Student: The target is a bacterial metallopeptidase, DUF4344, and the site is a patch of loops flanked by helices and a short stretch of strand.

Here is the target: MPSTLIDNRRRTLLLSPALLLLASPLLHAASTYQKTQVDGWTLMLDQGIQSADAAARAAFMAALTEQLSKLRKLPAHAQSALRSVSIYISSGTYRAFGAQHHPSALWLKEHGYPVEFAGNIEICNWKEFTSMVKSQPCAILHEMAHAYHFQHPELDALIKRAYENAKAAGLYRKVTRDHRPELQEAYALSNHQEYFAELSEAYFGENDFYPYNNVELKKNDAQGYAMLESVWKM

Here is the starting minibinder, 82 residues long: MIDPDVRGATVLSIEQIDQDDEFRRYEARFRFRLGDGSTMTVDARVSVDKDTREVMVMLLNARGAPSLIPPMVEAAEEELFG

Predicted structure:
């Protein structure tokens, strides 16, 4: 049921018992996700991207490969732990674009998503991905930070304490975005999980909200910076 | 896990910000009604496939979760094509 969009090719209703035994490999091959690797990262390609125009698929893969290259900034132990994460490539099946780490198998089941997304990342619409990453230079690193946090629940209290300290100090309430002058509330204030992921983008690369990089982060949120060094075991 | 008990959503504002050959894109603000009678406001990007008119959303500043997406899509569809 939740895999209806994934399972749109299943048509097996009139098979005899003997034919069903022979048809099982064919149904498996016709309905399976395509697993592949890019720089040691596991991708799970849906049928939409598998059947896509070759040039469009190549443009997406180039954009994703560039995003994945930024994971080399993570410490070696974290890269090793995160290799267990799969990146599911969807075609707008769930009416979202962007990227999402999915923490809960129960929530996924209740909302018609594949339960195998749990603990993994979804690129929600590959056709929008190239445009989206123009303004979110570390989008995949952000979701990998969520995955790392998910893999290490013992670190949650340390992250939450840094978040509460930053919030109590009034940080992130009025910052710039995309280097434009308008001030707005940073996404880092959404909750302590997003605080960790946003700060990780600034620490290892570049974030779309100020502070944009690790120099600015250290200057403007020293406790958050110290938390990142502790959590990532730098 | 996100768990707002969403009872409905409406578009407060929606403005086109760009487009390319495949998609028309908007920045939008939504108001949600929750099961406890409270409301919340969420900013999002909305993308519309120019060929199929399929609506997709990306949350910008929400405390939200995937559970906000279906009512947001429905509200945006109604606003843009209703």
């Amino acid at each position: 049921m939740p895999s209806t969009l994934i399972d749109n090719r299943r048509r097996t209703l009139l098979l005899s018992p003997a034919l069903l035994l022979l048809a099982s490999p064919l149904l498996h091959a016709a309905s399976t996700y395509q697993k592949t690797q890019v720089d040691g990262w596991t991708l799970m390609l849906d049928q939409g991207i598998q059947s896509a125009d070759a040039a469009a698929r190549a443009a997406f893969m180039a954009a994703l490969t560039e995003q994945l290259s930024k994971l080399r900034k993570l410490p070696a132990h974290a890269q090793s732990a995160l290799r267990s994460v799969s990146i599911y490539i969807s075609s707008g099946t769930y009416r979202a674009f962007g990227a999402q780490h999915h923490p809960s198998a129960l929530w996924l089941k209740e909302h018609g998503y594949p339960v195998e997304f749990a603990g993994n990342i979804e690129i929600c619409n590959w056709k929008e991905f190239t445009s989206m990453v123009k303004s979110q230079p570390c989008a995949i690193l952000h979701e990998m930070a969520h995955a790392y946090h998910f893999q290490h629940p013992e670190l949650d209290a340390l992250i939450k304490r840094a978040y509460e300290n930053a919030k109590a100090a009034g940080l992130y309430r009025k910052v710039t975005r995309d280097h434009r002058p308008e001030l707005q509330e940073a996404y880092a204030l959404s909750n302590h999980q997003e605080y960790f992921a946003e700060l990780s983008e600034a620490y290892f690369g570049e974030n779309d909200f100020y502070p944009y990089n690790n120099v600015e982060l250290k200057k403007n949120d020293a406790q958050g910076y110290a938390m990142l060094e502790s959590v990532w075991k730098m | 896990m996100i768990d707002p008990d969403v009872r409905g959503a409406t578009v407060l504002s929606i403005e086109q910000i760009d487009q390319d050959d495949e998609f028309r894109r908007y920045e939008a603000r939504f108001r949600f009604r929750l099961g406890d009678g409270s409301t919340m406001t969420v900013d999002a990007r909305v993308s519309v496939d120019k060929d199929t008119r399929e609506v997709m959303v990306m949350l910008l500043n929400a405390r939200g979760a995937p559970s906000l997406i279906p009512p947001m899509v429905e509200a945006a569809e109604e606003e843009l094509f209703g």

How are its variants judged?

Tutor: Whatever I say about binding, poses and outcomes alike, comes from structure prediction, with no laboratory measurement behind it. Each step is compared with the incumbent, the best design so far. Replacements are always in the binder, and residues numbered above 82 are always the target's.

Student: The first step is M58I. Met58, on the binder's fourth strand, rests against the target's Phe97, Gly98 and Met132.

Tutor: That is predicted to be very harmful, and the start remains the incumbent. No reliable pose emerges. Isoleucine branches near the backbone and probably lacks methionine's flexible reach into this hydrophobic patch.

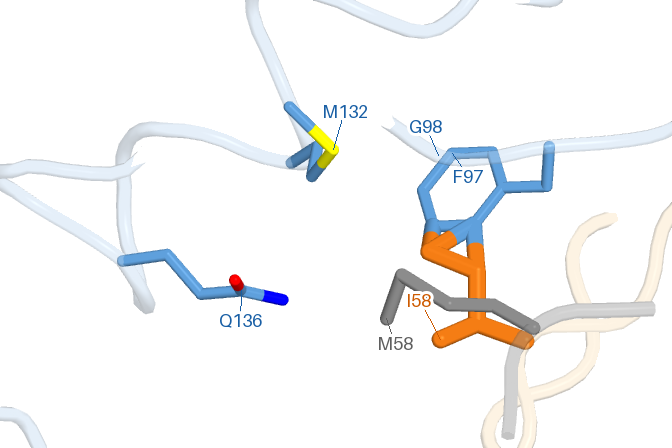
M58I, with the old side chain gray, the new one orange, and target Phe97, Gly98, Met132 and Gln136 blue. Dashes in these pictures mark polar contacts in a single prediction; a bond that most other predictions lack is treated as absent in the text.

Student: What about V57W? Val57 forms backbone hydrogen bonds with the backbone of target Arg95 and Phe97.

Tutor: It is expected to reduce affinity greatly. The binder can no longer be placed with confidence, perhaps because tryptophan is too bulky where the two backbones meet.

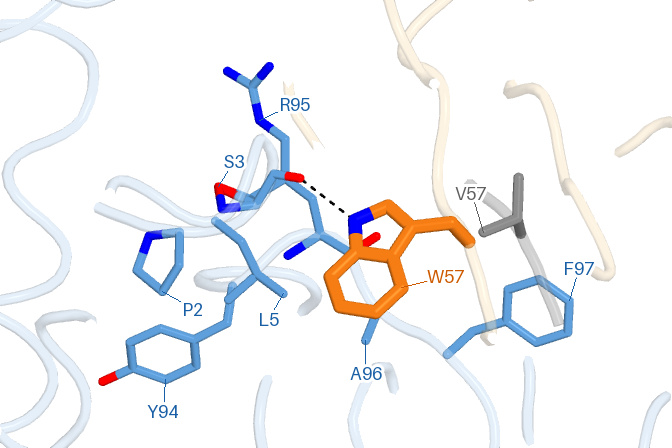
V57W amid target residues including Tyr94, Arg95, Ala96 and Phe97.

Student: And M1Y/S67I? Met1 grazes Pro103, while Ser67, on the binder's helix, lies against Trp107.

Tutor: The pair is predicted to diminish binding sharply. With no dependable pose and two simultaneous replacements, neither can be singled out.

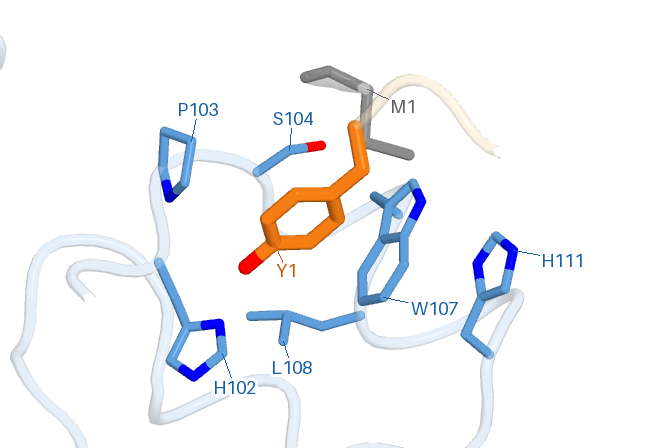
M1Y, laid onto the earlier pose, near target His102, Pro103 and Trp107.

Student: Next is R25N, on the second strand, where Arg25 forms a salt bridge with Glu128.

Tutor: This variant is predicted to bind more weakly. Asn25 makes no lasting contact, the pose shifts, and binder Ser47 loses its hydrogen bond to Glu128. Short, neutral asparagine presumably cannot stand in for a long, positive side chain.

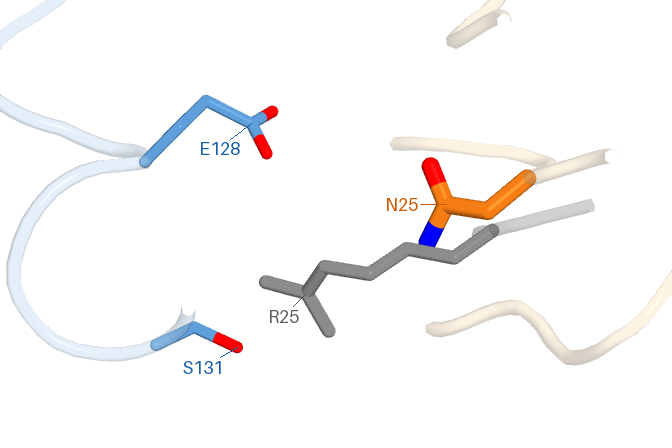
R25N beside target Glu128 and Ser131.

Student: How does P66L fare? Pro66, in the helix, sits against Trp107.

Tutor: It is predicted to be helpful and becomes the incumbent. Leu66 still touches Trp107, and in the shifted pose binder Glu27 gains a salt bridge with Arg177. Leucine may cover the aromatic ring better, or suit the helix better.

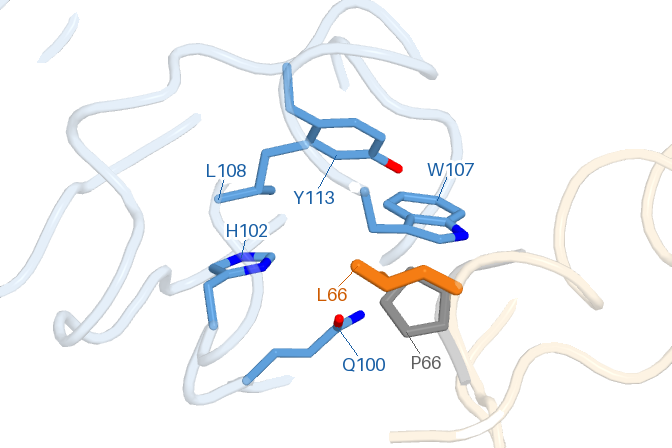
P66L near target Gln100, His102 and Trp107.

Student: Then N61Q, where the loop residue Asn61 leans on Tyr187?

Tutor: That is predicted to be harmless but no gain, so the incumbent stays. The pose shifts and Gln61 only brushes Tyr187, suggesting that this particular contact matters little.

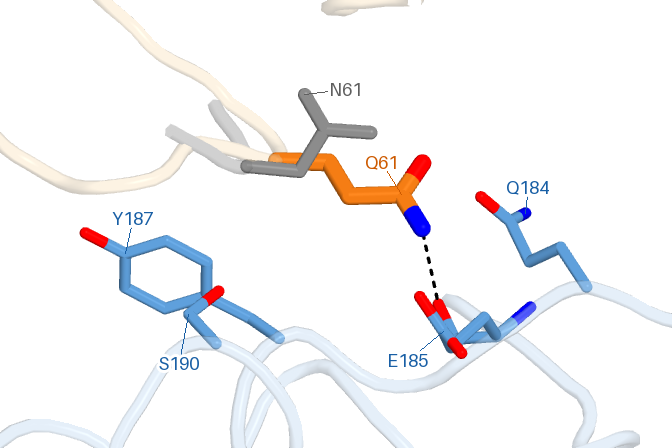
N61Q near target Tyr187 and Ser190.

Student: What of D18L? Asp18, on the first strand, hardly reaches Ser131.

Tutor: It is expected to reduce affinity severely. Leu18 has no steady partner, the pose moves, and binder Met58 loses Met132. The faint original contact doesn't explain so large an effect, which may be indirect.

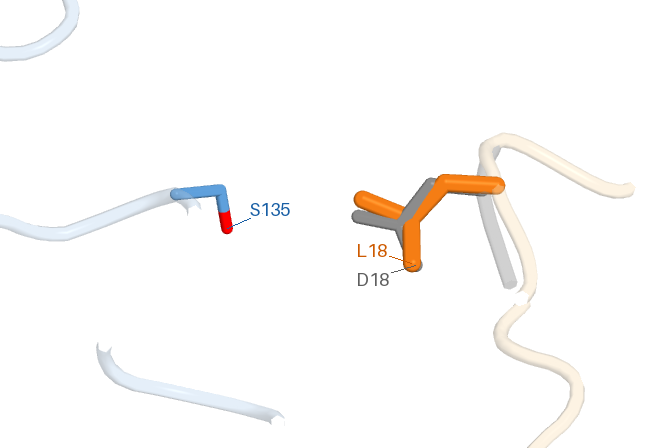
D18L near target Ser135, with the old binder laid onto the new pose.

Student: Consider D3W/E22Y, both in loops. Asp3 touches and hydrogen-bonds to Trp107, and Glu22 forms a salt bridge with Lys127.

Tutor: Together they are predicted to be harmful. Trp3 touches Trp107 without the hydrogen bond, and Tyr22 has no stable contact. Either lost polar interaction could be responsible.

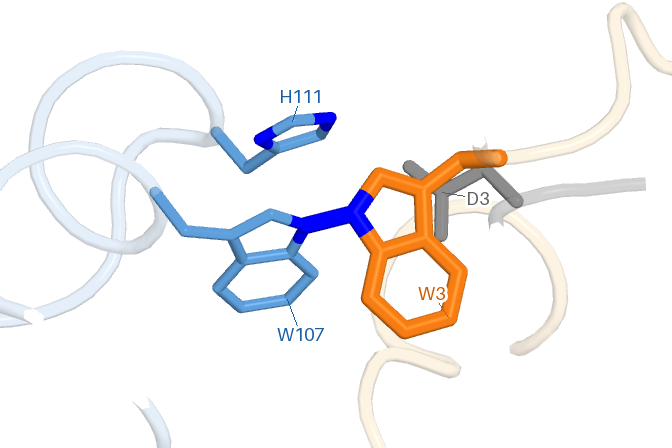
D3W beside target Trp107 and His111.

Student: And E22R alone, at that same salt bridge to Lys127?

Tutor: It is predicted to diminish binding. Arg22 puts a positive charge near the lysine, and the pose shifts, parting binder Met58 from Met132 and Asn61 from Tyr187. Both variants at position 22 fit a preference for an acid.

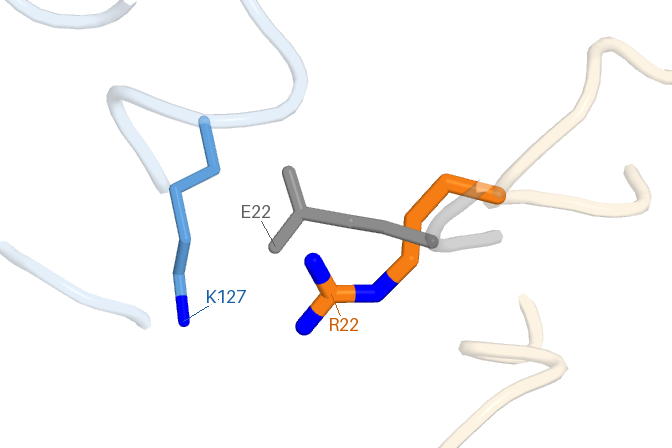
E22R beside target Lys127.

Student: What does M1Q do? In the incumbent, Met1 has no consistent target contact.

Tutor: It is expected to enhance affinity and is carried forward with Leu66. Gln1 hydrogen-bonds to His102 and touches Pro103 and Trp107. Binder Arg63 now meets Tyr187, and Asp3 hydrogen-bonds to His111, though it also nears the like-charged Glu110. A polar residue may suit this terminus better than methionine.

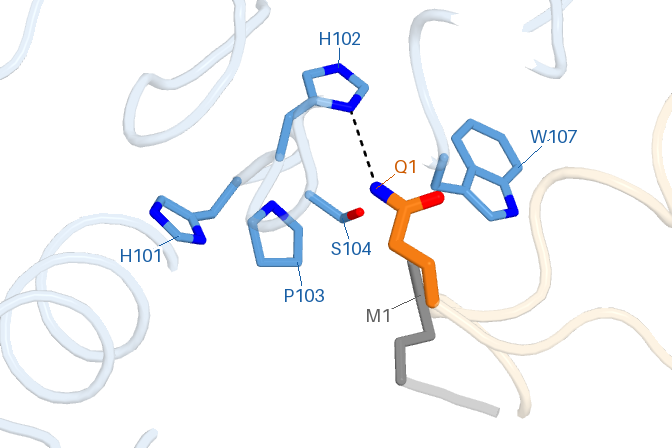
M1Q near target His102, Pro103 and Trp107.

Student: Next is F32A/M56F. Phe32, on the second strand, has no steady target contact, while Met56, on the fourth, lies against Gly92, Arg95 and Phe97.

Tutor: This design is predicted to bind more tightly, and both replacements join the incumbent. Phe56 keeps those partners, and Ala32 has none. Binder Ser47 settles against Glu128, while Gln1 loses its His102 bond and Trp107 contact. The ring may fill the space along the target loop better, but this step cannot apportion credit.

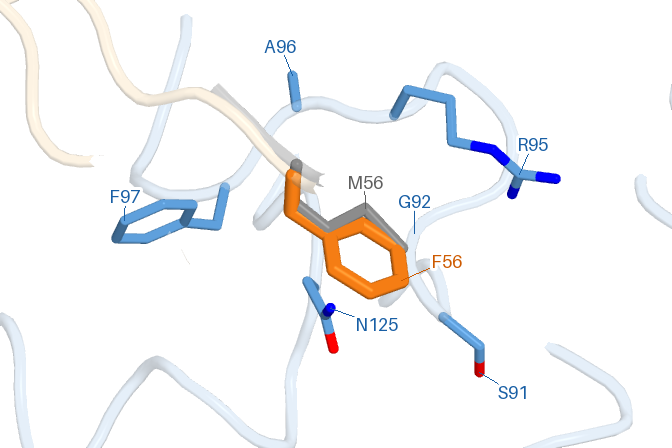
M56F among target residues including Gly92, Arg95 and Phe97.

Student: How about G8D/A62M? Gly8, on the first strand, lacks a regular partner, and the loop residue Ala62 skims Tyr187.

Tutor: Predicted binding is about unchanged, and neither is kept. Asp8 finds no partner and Met62 still only skims Tyr187, so both positions look peripheral.

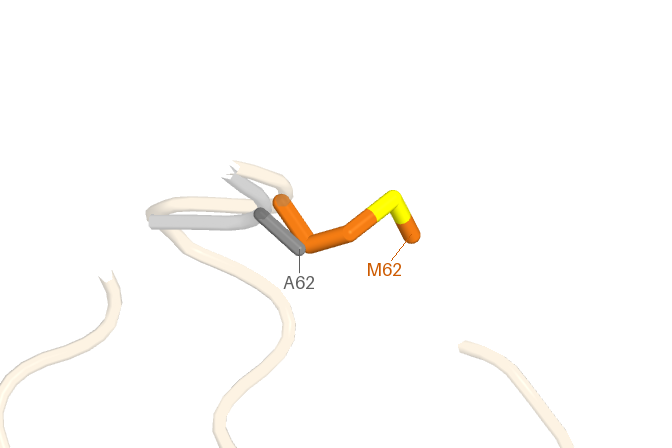
A62M, with no target residue close enough to draw.

Student: And V57Y, where valine's backbone pairs with Arg95 and Phe97?

Tutor: It is predicted to be very harmful. The backbone bonds survive, and binder Ser47 loses its packing against Glu128, which hardly explains the drop. Taken with tryptophan, this suggests that large aromatics fit poorly here.

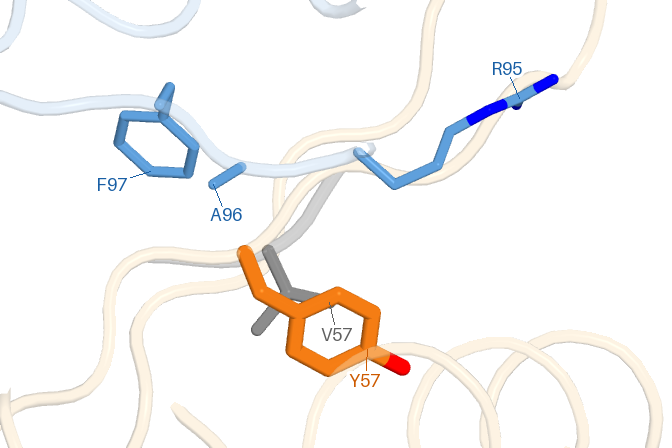
V57Y beside target Arg95, Ala96 and Phe97.

Student: What about F56M/R63H? Phe56 contacts Gly92, Arg95 and Phe97. Arg63, in a loop, rests on Tyr187, makes a backbone hydrogen bond to it, and forms a salt bridge with Glu198.

Tutor: The pair is expected to reduce affinity and is dropped. Met56 keeps those neighbors and adds Asn125, while His63 touches only Glu194. Binder Glu27, Asp43 and Arg45 gain contacts, but Ser47 no longer lies against Glu128. Either replacement could be the cause.

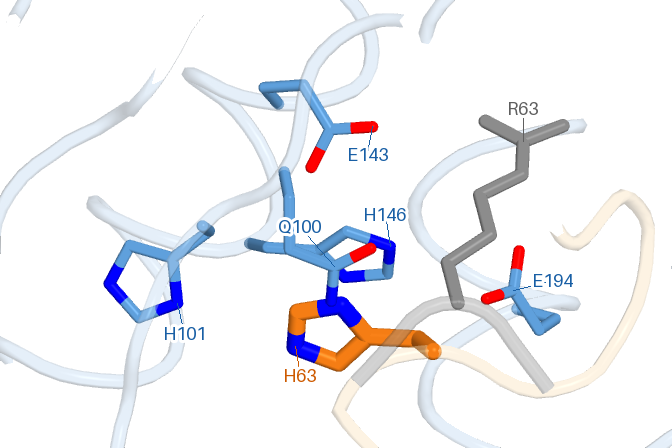
R63H near target Gln100, Glu143 and Glu194, with the old binder laid onto the new pose.

Student: Then A62P, where alanine lightly touches Tyr187?

Tutor: It is predicted to be harmless, without displacing the incumbent. Pro62 grazes Ser190. Binder Leu60 and Asn61 take up contact with Tyr187 as Arg63 lets go, and Asn61 hydrogen-bonds to Ser190, so gains and losses may cancel.

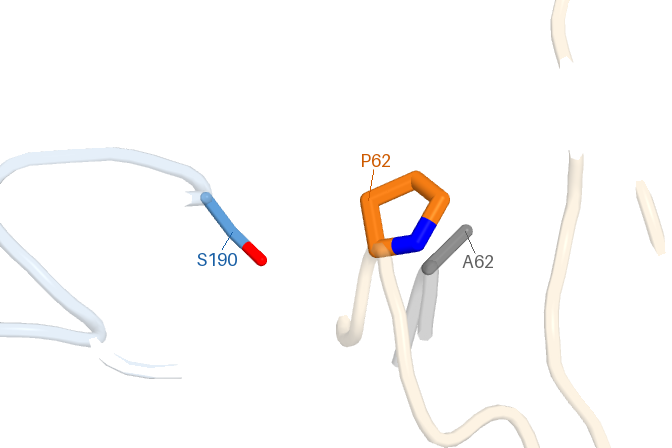
A62P near target Ser190.

Student: Consider D3P/S47R. Asp3 touches and hydrogen-bonds to Trp107. Ser47, on the third strand, sits against Phe97 and Glu128, hydrogen-bonding to the latter.

Tutor: This variant is predicted to bind far more weakly. Arg47 keeps both neighbors and forms a salt bridge with Glu128, but Pro3 lacks the hydrogen bond. Binder Phe23 leaves Lys127, and Arg63 trades Tyr187 for His142. Crowding by arginine or the loss of Asp3 could be to blame.

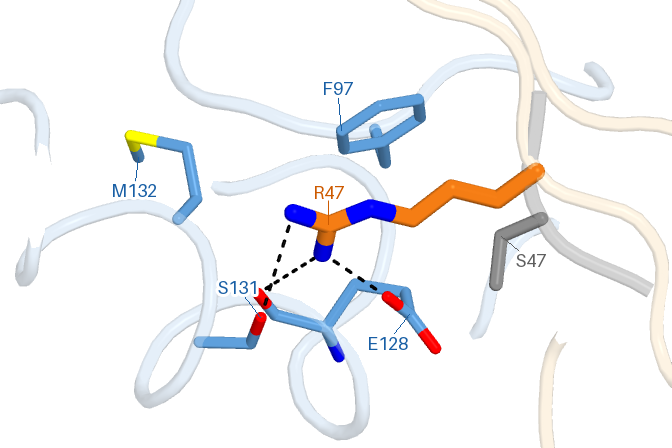
S47R among target Phe97, Glu128, Ser131 and Met132.

Student: What does R63H do alone, given arginine's contacts with Tyr187 and Glu198?

Tutor: It is predicted to be harmless, and the incumbent stands. His63 loses the salt bridge but retains Tyr187, touches Gln100 and Glu194, and hydrogen-bonds to Glu143, which may compensate. That points to losing Phe56 as the likely cost in F56M/R63H.

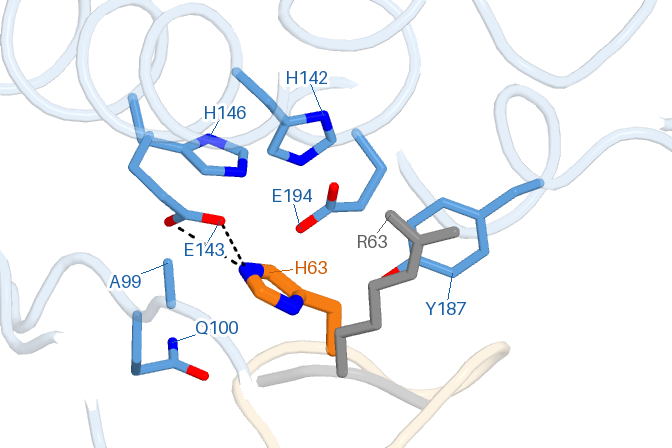
R63H among target residues including Gln100, Glu143, Tyr187 and Glu194.

Student: And Q1S? Gln1 now rests on Pro103.

Tutor: Expected affinity is about the same, so Gln1 stays. Ser1 has no steady contact, suggesting that the earlier gain owes more to replacing methionine with something polar than to glutamine's particular contacts.

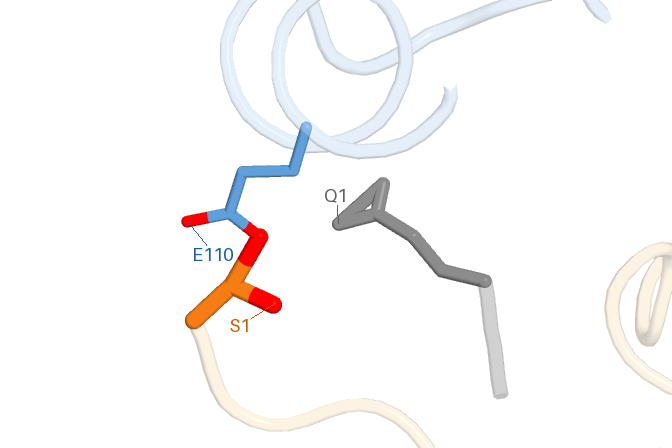
Q1S near target Glu110, with the old binder laid onto the new pose.

Student: Which design is best overall?

Tutor: The one carrying M1Q/F32A/M56F/P66L. It is predicted to bind far more tightly than the start, with a confidently modelled interface.

Its sequence is: QIDPDVRGATVLSIEQIDQDDEFRRYEARFRARLGDGSTMTVDARVSVDKDTREVFVMLLNARGALSLIPPMVEAAEEELFG

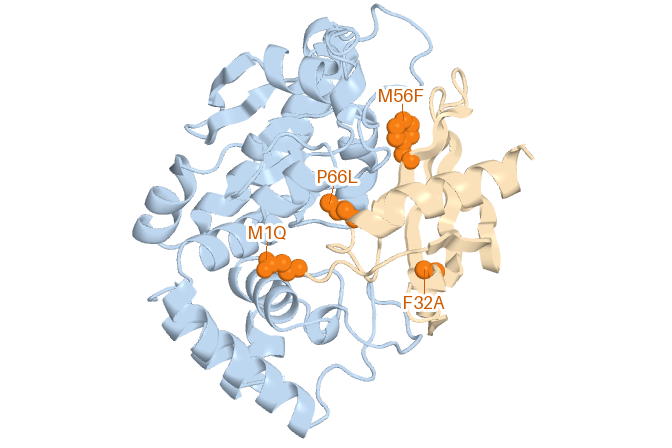
The whole final complex, with the target pale blue, the binder pale orange, and side chains that differ from the start as orange spheres.

Student: So what does this target want from a binder?

Tutor: The predictions favor a strand paired with the target's Arg95 to Phe97 loop, carrying aromatic Phe56, compact Val57 and flexible Met58, which reaches Met132. Beside it they favor complementary charges, with binder Arg25 facing Glu128 and Glu22 facing Lys127. Leucine suits position 66 against Trp107, and a polar residue suits position 1. Binder Asp3 and Ser47 seem worth keeping for their hydrogen bonds, though neither is changed alone, while loop positions 61 to 63 tolerate some variety.

The predictions disfavor large aromatics at 57, isoleucine at 58, leucine in place of Asp18, and removing or reversing the charges that face Lys127 and Glu128.